Target, a DUF4279 domain-containing protein from Pseudomonadota: MGIAEHSVVSFRIFGDGLVPSEVTSILGCEPTHSCAKGDIRVGPKTGNKYVEKTGLWSLAAEDRRPEDIPAQILEILGKFPEDPAVWAILRSRYTMDFFCGVFMGSSNDGLEFSPEVLGALSSRGISLSLDIYDPSED

Starting nanobody: QVQLQESGGGLVQPGGSLRLSCAASGDISNINSVGWYRQSPGKQRELVATIFIEGLTYHVYSVKGRFTISRENAKNAWYLQMNSLKPEDTGVYYCHALDFRRRHSWGQGTQVTVSS

Backbone model:
């Protein structure tokens, strides 16, 4: 089975009521990026205001070359509490996924997820989202 | 819906440099990643580089070490610094955005021509 050239993985939590500091406290881990609904960004050149339309809390894993999405998922989950009560709370309040950018090295590469990884996602209510990129040079 | 506008293309000699800019407007709060693609005459559009909201980047092998994708701190503009340009880099360069709901947005493209 061919292995993709590179993978990037981030864990993401979305919600209109998301308060980033509360999620950080619950998970015991600082995010790579976060915002609350209603946060304002100002364009440095134009002065235009852009308002965040939903809350976001995300944490990126170390990227991998070649691809190793399962390891990146376990890296991120290893930073969080395992307590099912924590995940029941998060699942009741928010939408959660692992975003996975997959950079193929050939026209025919494969991905494999173990039952352990799939079970960890399912039990926490976390979706798997893949964005797959063609090989750049054939 | 996100609107993207590229600028900074032009004619340059081999070995030269250009900096492409991509300005985003509209519903930019949901952008997960921005990338640059290029289309050479007679070829399909191909990925050049991508930057994700968390700051991770990917550059295709043919441009690695020569091109650098980056972004503004306010996350409403992105750049492609292109150094050591070669004739094979000639093409139309497109800015691309992917949002959290997996919707794609494309710019109109900016022409880059590398010739003596």
């Amino acid at each position: 089975m061919g292995i993709a050239e590179h993978s990037v993985v981030s864990f993401r939590i979305f919600g209109d009521g998301l308060v980033p500091s509360e999620v950080t406290s619950i998970l015991g881990c600082e995010p790579t990026h976060s915002c609350a609904k209603g946060d304002i960004r100002v364009g440095p050149k134009t002065g235009n205001k852009y308002v965040e339309k939903t809350g976001l809390w995300s944490l990126a894993a170390e990227d991998r070359r070649p691809e190793d999405i399962p390891a990146q998922i376990l890296e991120i989950l290893g930073k969080f509490p395992e307590d099912p009560a924590v995940w029941a709370i998060l699942r009741s309040r928010y939408t959660m996924d692992f975003f996975c950018g997959v950079f193929m090295g050939s026209s025919n590469d494969g991905l494999e997820f173990s039952p352990e990884v799939l079970g960890a996602l399912s039990s926490r209510g976390i979706s798997l989202s893949l964005d797959i990129y063609d090989p750049s040079e054939d | 819906q996100v609107q993207l506008q590229e600028s900074g293309g032009g004619l340059v000699q081999p070995g030269g440099s250009l900096r492409l800019s991509c300005a985003a407007s509209g519903d930019i709060s949901n952008i997960n990643s921005v990338g640059w693609y290029r289309q050479s005459p007679g070829k399909q559009r191909e990925l050049v580089a991508t930057i994700f909201i968390e700051g991770l980047t990917y550059h295709v092998y043919s441009v690695k070490g020569r091109f650098t994708i980056s972004r503004e701190n306010a996350k409403n503009a992105w750049y492609l610094q292109m150094n050591s340009l070669k004739p094979e880099d000639t093409g139309v360069y497109y800015c691309h955005a992917l949002d959290f709901r997996r919707r794609h947005s494309w710019g109109q493209g900016t022409q880059v021509t590398v010739s003596s």

The site is a face of target strands bearing aliphatic, aromatic and charged side chains, bordered by loops. Nanobody residues are numbered sequentially along the chain, and target residues are always marked as such. All structures and outcomes here come from computed models of the complex, and none is measured.

Step 1 combines G26N in CDR1 with F100R in CDR3, and the variant ranks worse than the start. G26 only grazes target Y50, while F100 lies against target R12, F14 and L56. An arginine there could be repelled by target R12, but the variant has no reliable pose, and the swaps cannot be judged separately.

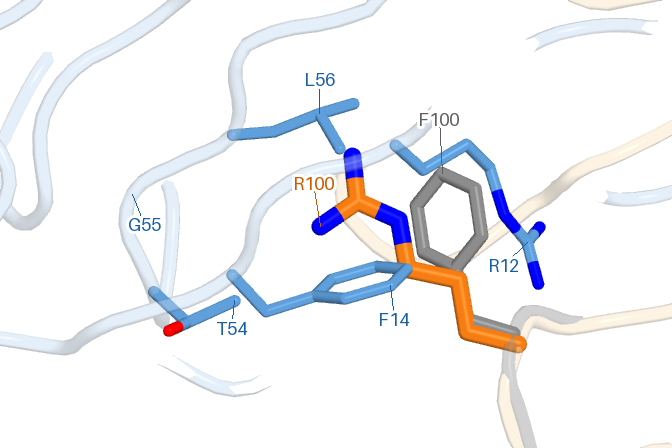
F100R, laid onto the earlier pose near target R12, F14 and L56, with the old side chain gray, the new one orange and target residues blue. In every panel, a dashed line is a polar contact in that particular model; only those that persist from model to model count as bonds in the text.

With D27R in CDR1 and Y58I in CDR2, step 2 is predicted to destabilize the complex. D27 forms a salt bridge with target K53, and Y58 hydrogen-bonds to target E5 while resting on target H6 and F103. The new placement is uncertain, but reversing the charge or losing the phenol ring could each be costly.

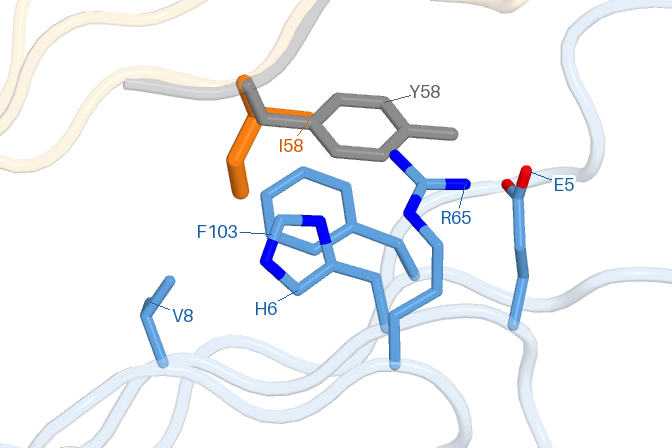
Y58I, laid onto the earlier pose near target E5, H6 and F103.

Step 3 makes L56W in CDR2, and the modelled interface deteriorates. The leucine sits against target V8 and A60. Tryptophan may be too bulky here, although its contacts cannot be assigned with confidence.

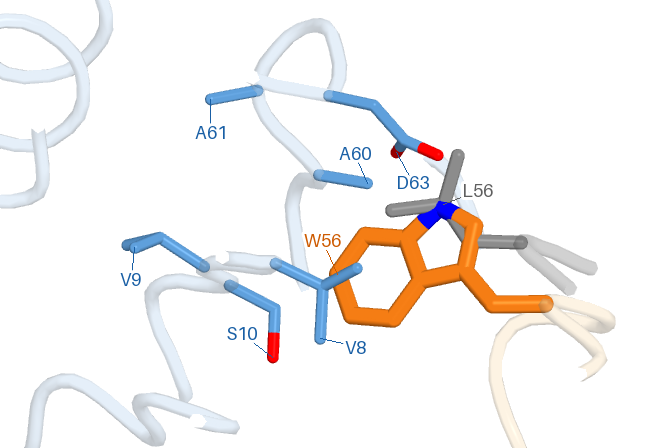
L56W beside target V8, A60 and D63.

Step 4, S29Q in CDR1 with I53F in CDR2, ranks worse. S29 touches target E52 and K53, and I53 leans on target H33. Both replacements are larger and might crowd these neighbors, but the model settles on no clear arrangement.

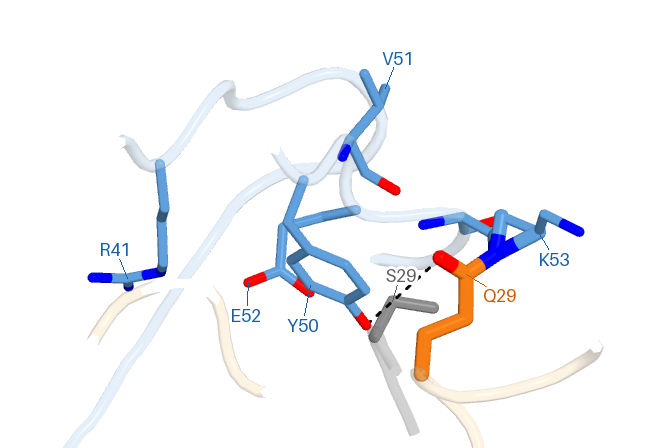
S29Q near target Y50, E52 and K53.

In step 5, S29L alone is predicted to destabilize the complex. No dependable pose emerges. A branched hydrocarbon is plausibly a poor substitute for a small polar residue beside the charged target E52 and K53.

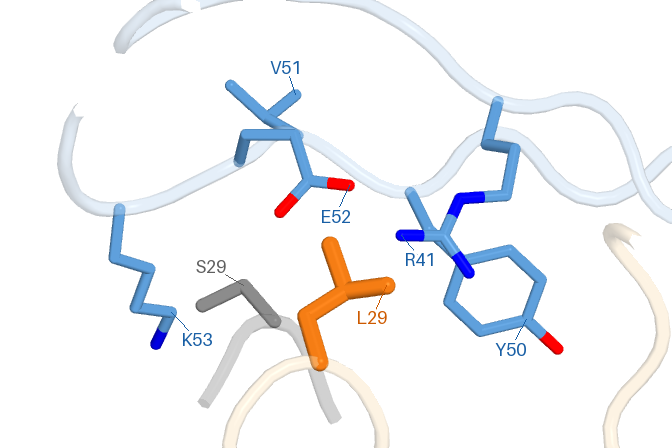
S29L near target Y50, E52 and K53.

Step 6 pairs E54I in CDR2 with F100L, and the modelled interface deteriorates. E54 hydrogen-bonds to target S10 and S58, which an isoleucine side chain cannot do, and leucine offers less surface than F100 to target R12, F14 and L56. With the docking uncertain, neither swap can be singled out.

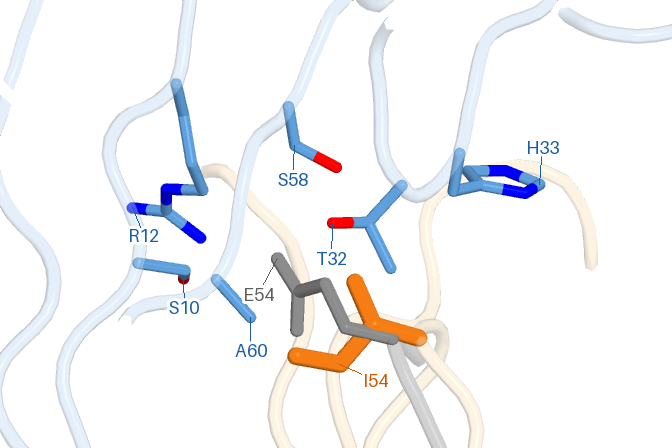
E54I among target S10, T32, S58 and A60.

G26Y, in step 7, ranks worse, so the start is still the best design so far. The variant cannot be placed reliably, and the glycine's faint contact with target Y50 does not explain the result. The loop may depend on glycine's backbone freedom.

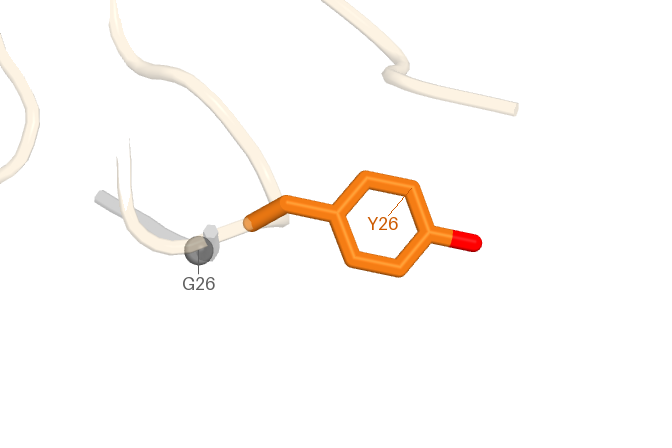
G26Y, with no target residue close enough to be drawn.

Step 8 makes L56H, and the modelled interface improves greatly. Histidine keeps the leucine's contacts with target V8 and A60 and also reaches target D63, forming a hydrogen bond. A compact polar ring seems to suit this border between small nonpolar residues and an acid, where the larger tryptophan fails to help. H56 is carried forward.

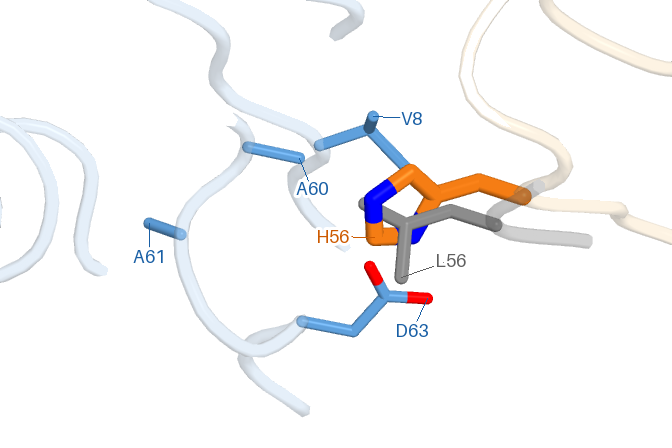
L56H with target V8, A60 and D63.

In step 9, F100L ranks better and is kept. Where phenylalanine touches target R12, F14 and L56, leucine retains only target F14, so the contacts do not explain the gain. The result points toward E54I as the liability in step 6, although that design also lacks H56.

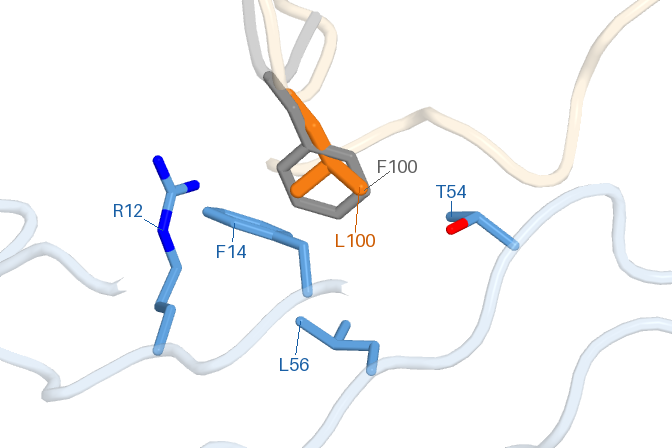
F100L beside target R12, F14 and L56.

Step 10 combines N32T in CDR1 with L98R in CDR3 and is predicted to stabilize the complex. Threonine gives up the hydrogen bond from N32 to target R12 and only brushes that residue. L98 touches target F99 and D131, whereas arginine leaves the former and makes a salt bridge with the latter. Elsewhere, N30 gains a hydrogen bond to the backbone of target T54, and L100 meets target R12. Both swaps are kept, with their separate contributions unknown.

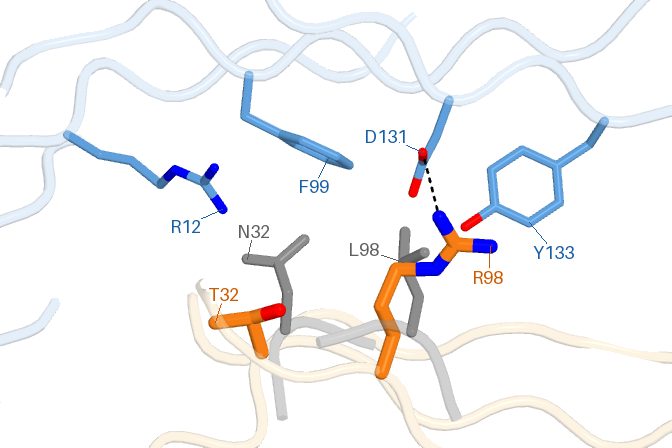
L98R and N32T with target R12, F99 and D131.

The modelled interface improves with S29G and T32W in step 11. Glycine trades the serine's contact with target K53 for a backbone hydrogen bond to target Y50. Tryptophan, unlike the threonine, spreads across target S10, R12, L56, S58 and F99, probably filling unused space on the strands. E54 loses its packing against target S10 and S58 but hydrogen-bonds to the backbone of target L59, and the L100 backbone bonds to target R12. The pair shares the credit and enters the best design so far.

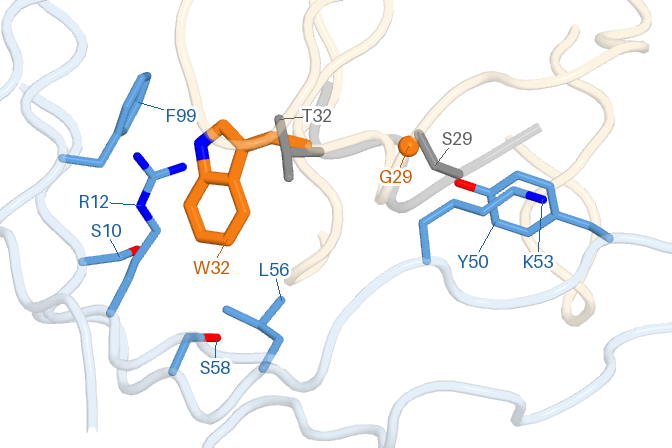
T32W and S29G with target S10, R12, Y50, L56, S58 and F99.

Step 12, R98A, leaves the ranking about the same. Alanine loses the salt bridge to target D131 and finds no lasting partner. Elsewhere, N76 gains contact with target Y50, while the hydrogen bonds from G29 to target Y50 and from E46 to target D138 disappear. The salt bridge therefore appears dispensable in this background, though R98 stays.

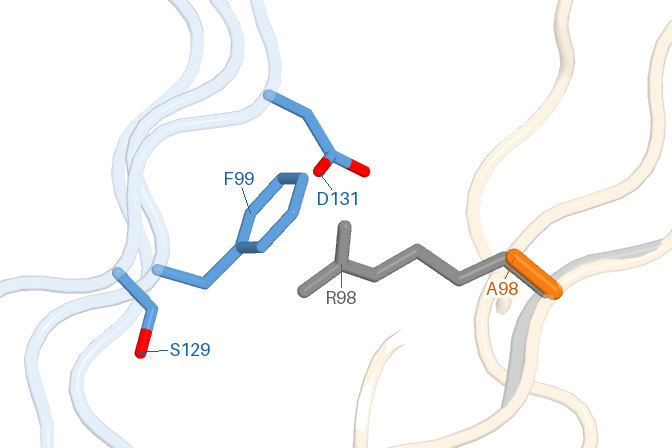
R98A near target F99, S129 and D131.

With T50V in CDR2, step 13 leaves the modelled interface essentially as good as before. The similarly shaped threonine and valine both rest on target Y133, suggesting that the hydroxyl matters little. Framework contacts from E46 to target D138 and from E72 to target P44 lapse without evident cost. T50 is retained.

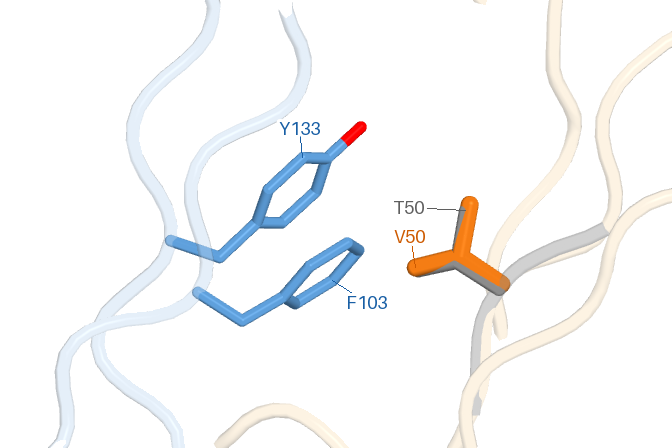
T50V beside target F103 and Y133.

Step 14 makes N30S and W32N in CDR1 and is predicted to destabilize the complex strongly. N30 hydrogen-bonds to the backbone of target K53 and T54, where the shorter serine makes no persistent contact. Asparagine at 32 restores the bond to target R12 but gives up the tryptophan's broad packing. E54 also loses its bond to target L59, and L100 its hold on target R12 and L56. Either swap could account for the drop, and neither is kept.

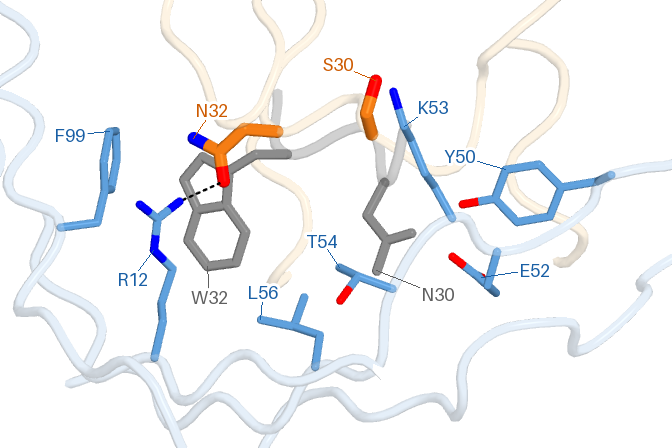
W32N and N30S with target R12, K53, T54, L56 and F99.

Y58P with L100K, in step 15, ranks far worse. Proline touches target H6, V8 and F103 but loses the tyrosine's hydrogen bond to target E5 and its contact with target P135. Lysine stays against target F14 and forms a salt bridge with target E52, yet loses the contact with target L56 and the backbone bond to target R12. The nanobody shifts, drawing W32 off target L56 and S58 and breaking the G29 bond to target Y50. The new salt bridge apparently cannot offset these combined losses.

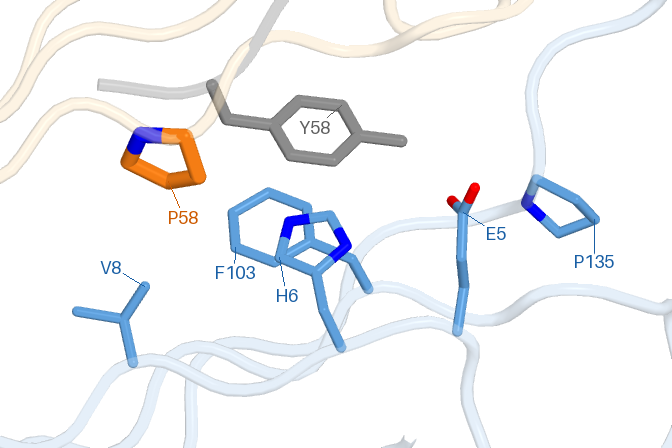
Y58P near target E5, H6, V8, F103 and P135.

The best design overall is that of step 11, carrying S29G, N32W, L56H, L98R and F100L. It ranks far better than the start, and its interface is modelled with confidence.

Final nanobody: QVQLQESGGGLVQPGGSLRLSCAASGDIGNIWSVGWYRQSPGKQRELVATIFIEGHTYHVYSVKGRFTISRENAKNAWYLQMNSLKPEDTGVYYCHARDLRRRHSWGQGTQVTVSS

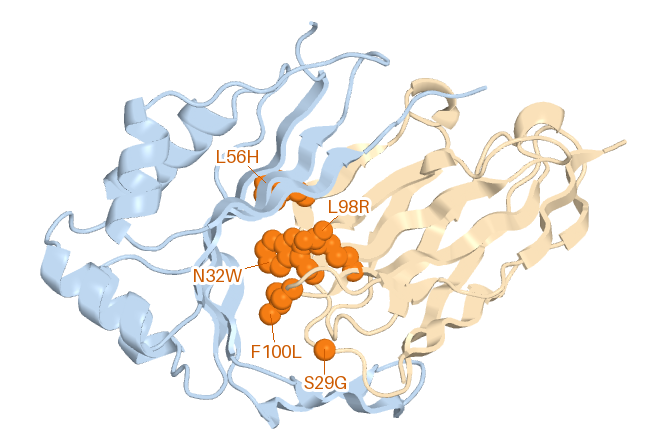
The final complex, with the target pale blue, the nanobody pale orange and the side chains that differ from the start as orange spheres.

For this target, the predictions favor nonpolar coverage of the strands together with well-placed hydrogen bonds. The clearest single gains are histidine at 56, between target V8, A60 and D63, and leucine at 100, against target F14. Evidence from paired swaps supports tryptophan at 32 over the strands, glycine at 29 near target Y50, and asparagine at 30 against the target backbone. It also supports keeping E54 by target S10 and S58, Y58 by target E5 and D27 by target K53. L47 and F52 cover target F103 and Y133 but are untested. Position 98 accepts arginine or alanine, and position 50 threonine or valine. The predictions disfavor tyrosine at 26, leucine at 29 and tryptophan at 56 and, less certainly because they are tried only in pairs, a positive charge at 27 or 100 and loss of the aromatic ring at 32 or 58.